# Interface edits in a nanobody designed against CheW

The target is the chemotaxis protein CheW from Clostridium.

Target sequence: MQVVVFSIEKSYFAINTNIVQSIDNTMRITRVPRSSKFIKGLINIRGSIKTLVNINLILDVAENSPKENIIILSLKEEDIAIEVDFVKEVLEIKEKDVEALDECDKDYMLGVLRRNNNLITVLDMEKLIQNII

Starting nanobody, numbered sequentially along the chain: EVQVVESGGGLVQPGGSLRLSCAASGFTSGSGNYNIAWYRQAPGNQHERVAIINDDGSTEYPDSVKGRFTISRDNAKNTGYLQMNSLKSEDTAVYYCAREELLIDAPLLVNYWGQGTQVTVSS

All structures and binding effects described here are computed, not measured.

## 1. Y112→F

If the binder takes on Y112→F, its engagement with the target is predicted to be severely impaired. In the starting design, this CDR3 tyrosine rests against the target's N25 and E68 and hydrogen-bonds to E68 and N69. Phenylalanine keeps the ring but yields no reliable bound arrangement, which suggests that the hydroxyl anchors the binder in this polar patch. The starting design remains the reference, the best design so far.

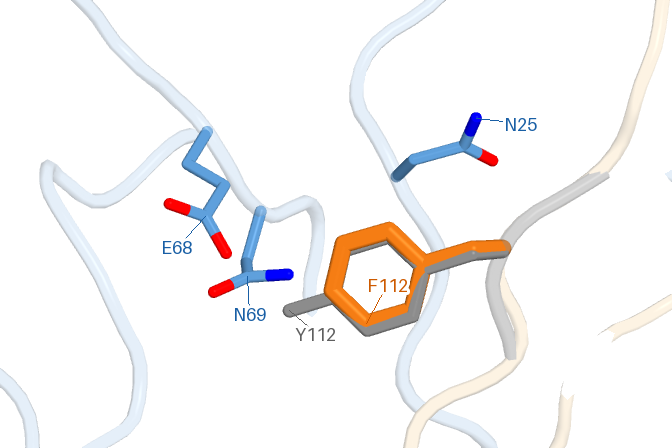
Y112→F overlaid on the reference pose near target N25, E68 and N69, with the old side chain gray, the new one orange and target residues blue. These views use one predicted model apiece and draw its polar contacts as dashes; the discussion ignores those that don't recur across predictions.

## 2. L109→Y and Y112→L

For binding to the target, L109→Y with Y112→L is predicted to be strongly detrimental. Binder L109 only grazes the target's I23, whereas leucine at 112 removes both an interfacial ring and its hydroxyl. The candidate cannot be placed with confidence. Position 112 is the likelier cause, although the edits are not separated, and neither is kept.

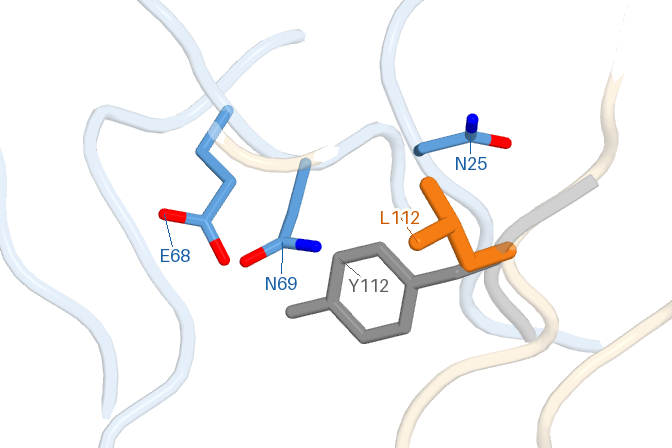
Y112→L overlaid on the reference pose, with target N25, E68 and N69.

## 3. V110→K

V110→K is expected to leave the binder holding the target more tightly. Valine at this CDR3 position lies against the target's I23 and V87. Lysine preserves that packing and adds a hydrogen bond to the backbone of V87. Its hydrocarbon stem plausibly covers the nonpolar strand residues while its amine reaches a carbonyl. This candidate becomes the reference.

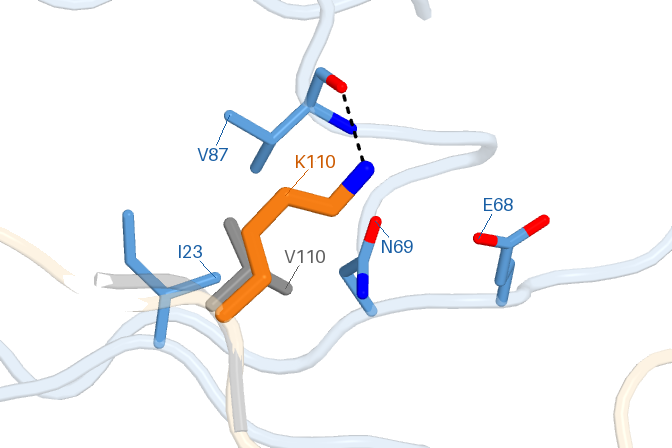
V110→K beside target I23, E68, N69 and V87.

## 4. K110→L

The K110→L variant's affinity is estimated to be far lower than that of the reference. Leucine should suit the target's I23 and V87 chemically, but it cannot donate lysine's hydrogen bond, and no dependable complex emerges. Since valine supports a complex without that bond, leucine's shape may also fit poorly. K110 stays.

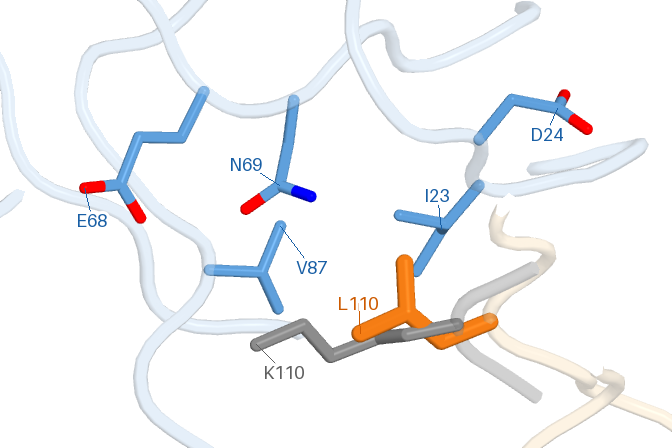
K110→L among target I23, D24, E68, N69 and V87.

## 5. D105→G

With D105→G, the binder's engagement with the target is predicted to be impaired. D105, in CDR3, makes a backbone hydrogen bond to the target's Q2, while glycine merely brushes Q2 and V90. Binder I104 gains a main-chain hydrogen bond with target V90, but binder L108 loses its contact with target T17. Glycine's flexibility may let the loop settle less favorably, and D105 is retained.

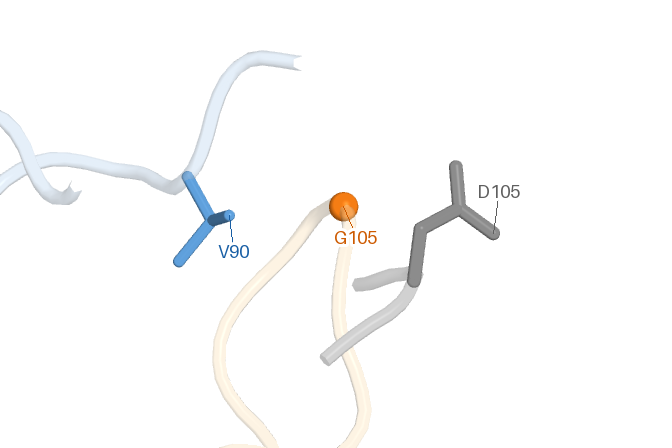
D105→G near target V90.

## 6. P107→L

P107→L is expected to be highly detrimental to binding. This CDR3 proline makes only glancing contact with the target's Q2, yet the leucine candidate has no well-defined placement. Direct contacts do not explain the result; proline's ring may hold the loop in a useful shape. The reference is unchanged.

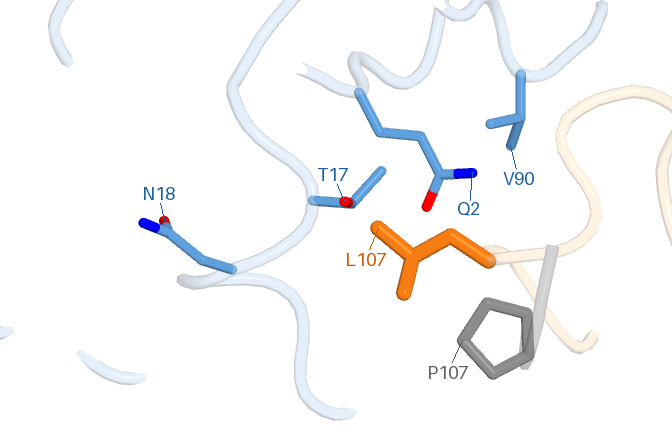
P107→L overlaid on the reference pose, with target Q2, T17, N18 and V90.

## 7. L103→D

As modelled, L103→D leaves the binder attached much less tightly. L103, in CDR3, sits against V87 and V90 on a target strand. With aspartate, the bound arrangement becomes uncertain, presumably because a short, charged side chain covers these valines poorly and is costly to withdraw from water. Leucine is kept.

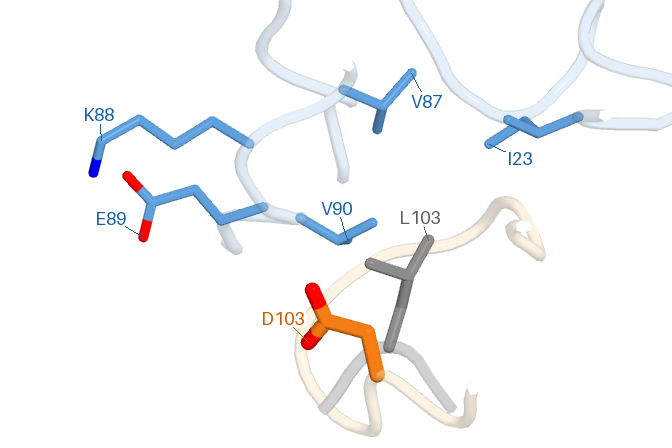
L103→D overlaid on the reference pose, with target I23, V87, K88, E89 and V90.

## 8. N111→E

The estimated affinity of the N111→E variant falls far below that of the reference. N111, in CDR3, pairs its backbone with those of the target's I23 and N25, while its side chain hydrogen-bonds to the I23 backbone and lies against D24. Glutamate gives no credible complex. It is longer, lacks the amide donor and brings negative charge toward target D24, any of which could contribute. N111 stays.

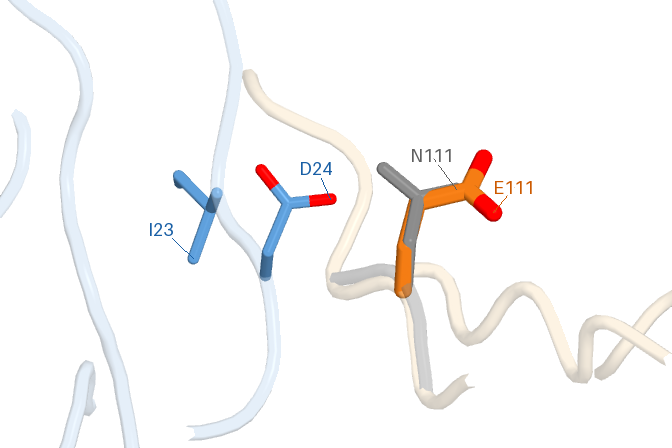
N111→E overlaid on the reference pose, with target I23 and D24.

## 9. I104→V and L109→F

If the binder takes on I104→V and L109→F, its engagement is expected to be enhanced. Both CDR3 positions are peripheral before and after, with 104 skimming the target's V90 and 109 its I23. Binder D105 even loses its backbone hydrogen bond to target Q2. The contacts do not account for the gain, and neither edit can be credited alone. Both enter the reference.

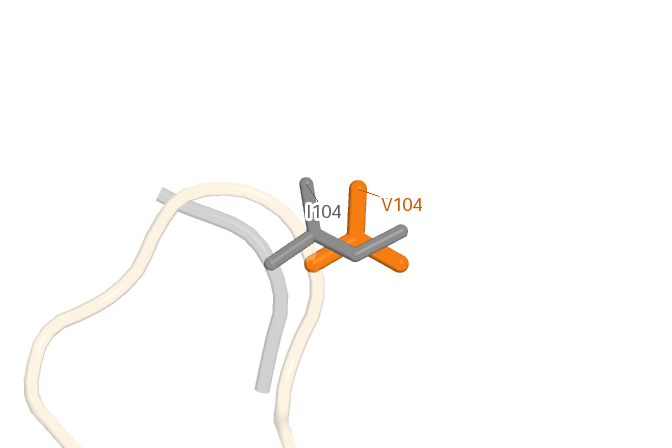
I104→V, with no target residue close enough to be drawn.

## 10. L103→E

For binding to the target, L103→E is modelled as very detrimental. In the current reference, L103 leans on the target's V90. Glutamate reaches farther than aspartate, but again leaves the binder without a trustworthy placement. Together, the acidic candidates suggest that charge is unwelcome on this nonpolar surface at either length. L103 remains.

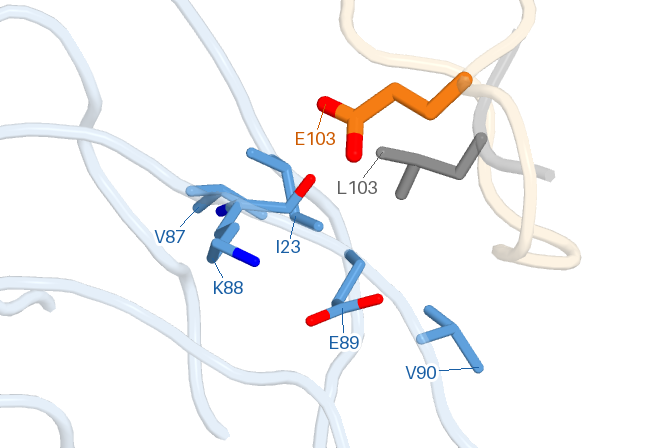
L103→E overlaid on the reference pose, with target I23, V87, K88, E89 and V90.

## 11. N111→Q

N111→Q is expected to leave the binder gripping the target far less tightly. Glutamine retains a neutral amide, yet no convincing complex results, so charge alone is unlikely to explain this position's sensitivity. The extra methylene may carry the amide past the backbone of target I23 and disturb the fit against D24. The edit is dropped.

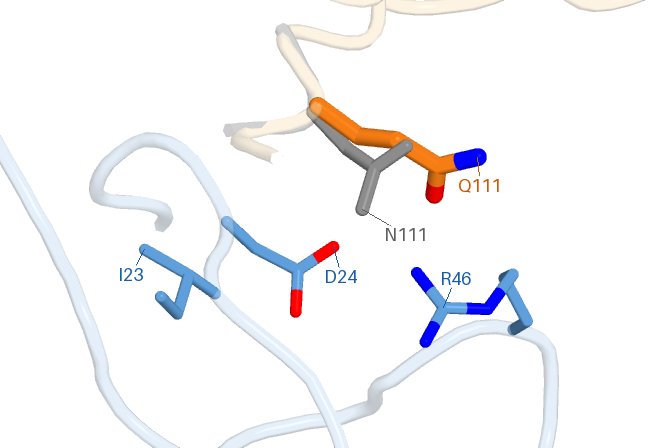
N111→Q overlaid on the reference pose, with target I23, D24 and R46.

## 12. K110→H

The K110→H variant's affinity is estimated to be much lower than the reference's. Lysine lies across the target's I23 and V87 and bonds to the V87 backbone, whereas the histidine candidate cannot be positioned reliably. A shorter, rigid and mostly neutral side chain seems unable to reproduce that reach. The reference keeps lysine.

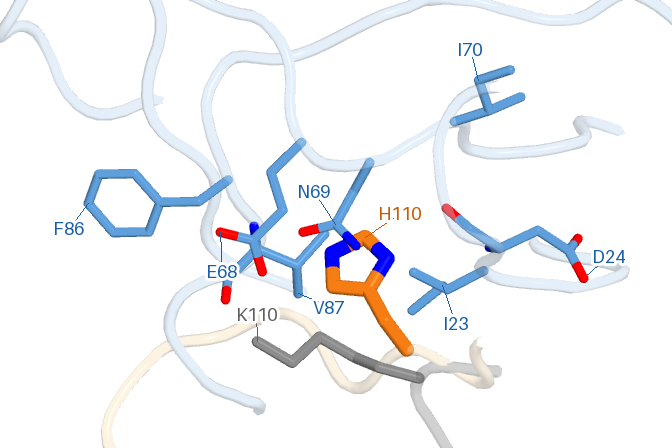
K110→H overlaid on the reference pose, with target residues including I23, E68, N69 and V87.

## 13. K110→R

Should the binder adopt K110→R, its engagement is predicted to be greatly impaired. Arginine offers length, positive charge and hydrogen-bond donors, yet its mode of binding is unresolved. Its broad guanidinium may not fit where lysine's compact amine meets the backbone of target V87. Positive charge alone appears insufficient, and K110 stays.

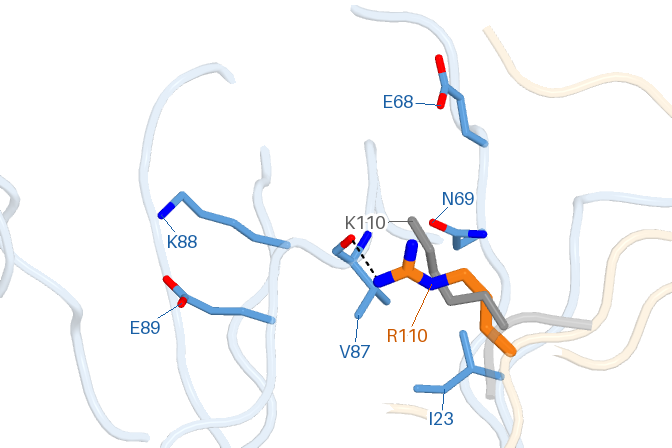
K110→R among target I23, E68, N69, V87, K88 and E89.

## 14. K110→I and N111→S

Together, K110→I and N111→S are computed to be strongly detrimental to binding. Isoleucine still contacts the target's I23 and V87 but forfeits the hydrogen bond to V87. Serine maintains backbone pairing with target I23 and N25, but loses the side-chain bond to I23 and the contact with D24. Binder Y112 also loses its hold on target E68 and N69, suggesting that these neighboring positions support one another. Neither edit is isolated, and neither is carried forward.

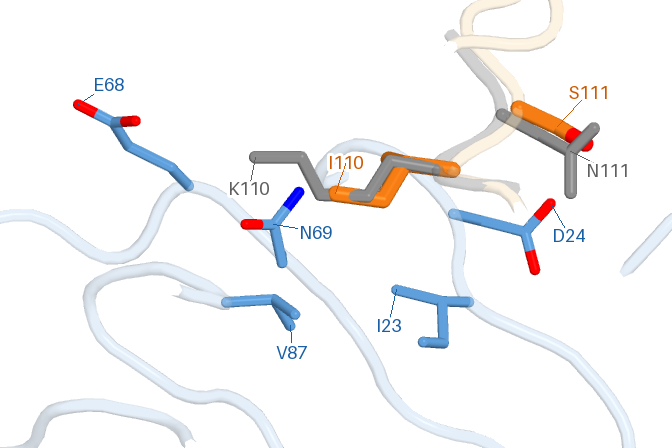
K110→I and N111→S with target I23, D24, E68, N69 and V87.

## 15. F109→T

F109→T is predicted to leave the binder holding the target more tightly. Threonine, like phenylalanine, scarcely meets the target's I23, but binder D105 regains its backbone hydrogen bond to target Q2. A small, polar, β-branched residue may favor a better loop conformation. The restored bond is at most a partial explanation, since candidate 9 improves while losing it. T109 joins the reference.

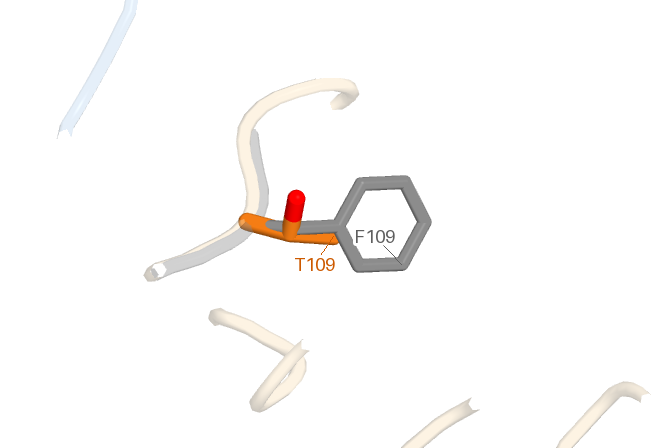
F109→T, with no target residue near enough to be drawn.

## 16. N111→H

The N111→H variant's affinity is estimated to lie far below that of the reference. Histidine preserves backbone pairing with the target's I23 and N25, but loses asparagine's side-chain bond to I23 and its fit against D24. Main-chain pairing therefore seems insufficient without the short amide. The edit is not kept.

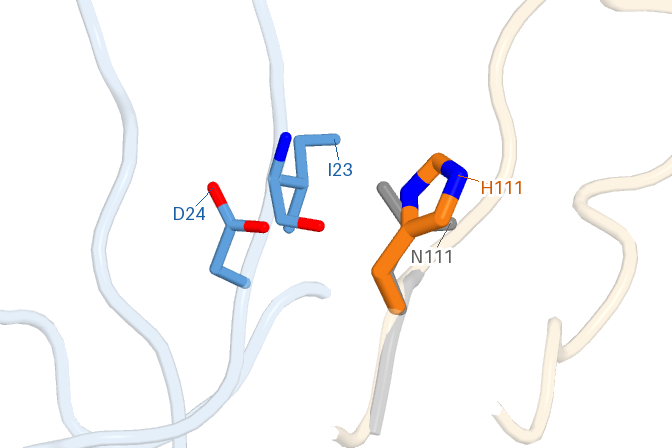
N111→H beside target I23 and D24.

## What the predictions favor

Candidate 15 ranks highest in the series. It carries I104→V, L109→T and V110→K relative to the start, has a confidently modelled interface, and is predicted to bind far better than the starting design.

Final sequence: EVQVVESGGGLVQPGGSLRLSCAASGFTSGSGNYNIAWYRQAPGNQHERVAIINDDGSTEYPDSVKGRFTISRDNAKNTGYLQMNSLKSEDTAVYYCAREELLVDAPLTKNYWGQGTQVTVSS

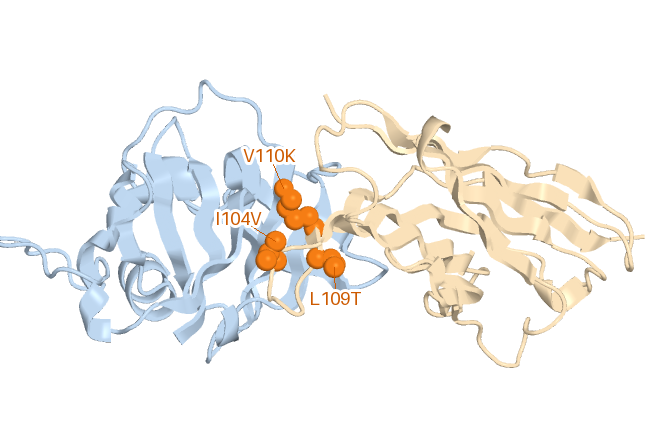
The final complex, with the target pale blue, the binder pale orange and side chains that differ from the start as orange spheres.

The predictions favor a binder whose positions 110 to 112 fit closely along the target's I23–N25 strand. Lysine at 110 combines nonpolar packing with a bond to the backbone of target V87. Asparagine at 111 supplies a short amide for the backbone of target I23, and tyrosine at 112 offers a hydroxyl to target E68 and N69. Even the close substitutes arginine, glutamine and phenylalanine, respectively, are strongly disfavored.

Around this core, the models prefer nonpolar leucine at 103 against target V90, with D105 and P107 apparently maintaining the loop. Binder L108 meets target T17 and V20, framework W113 engages target D24, N25 and R46, and framework H47 also rests on R46, although these positions are untested.

Peripheral positions 104 and 109 leave room for change, with threonine preferred to phenylalanine at 109. The edits to avoid are acidic residues at 103, glycine at 105, leucine at 107, and replacements that disturb the side-chain hydrogen bonds of positions 110 to 112.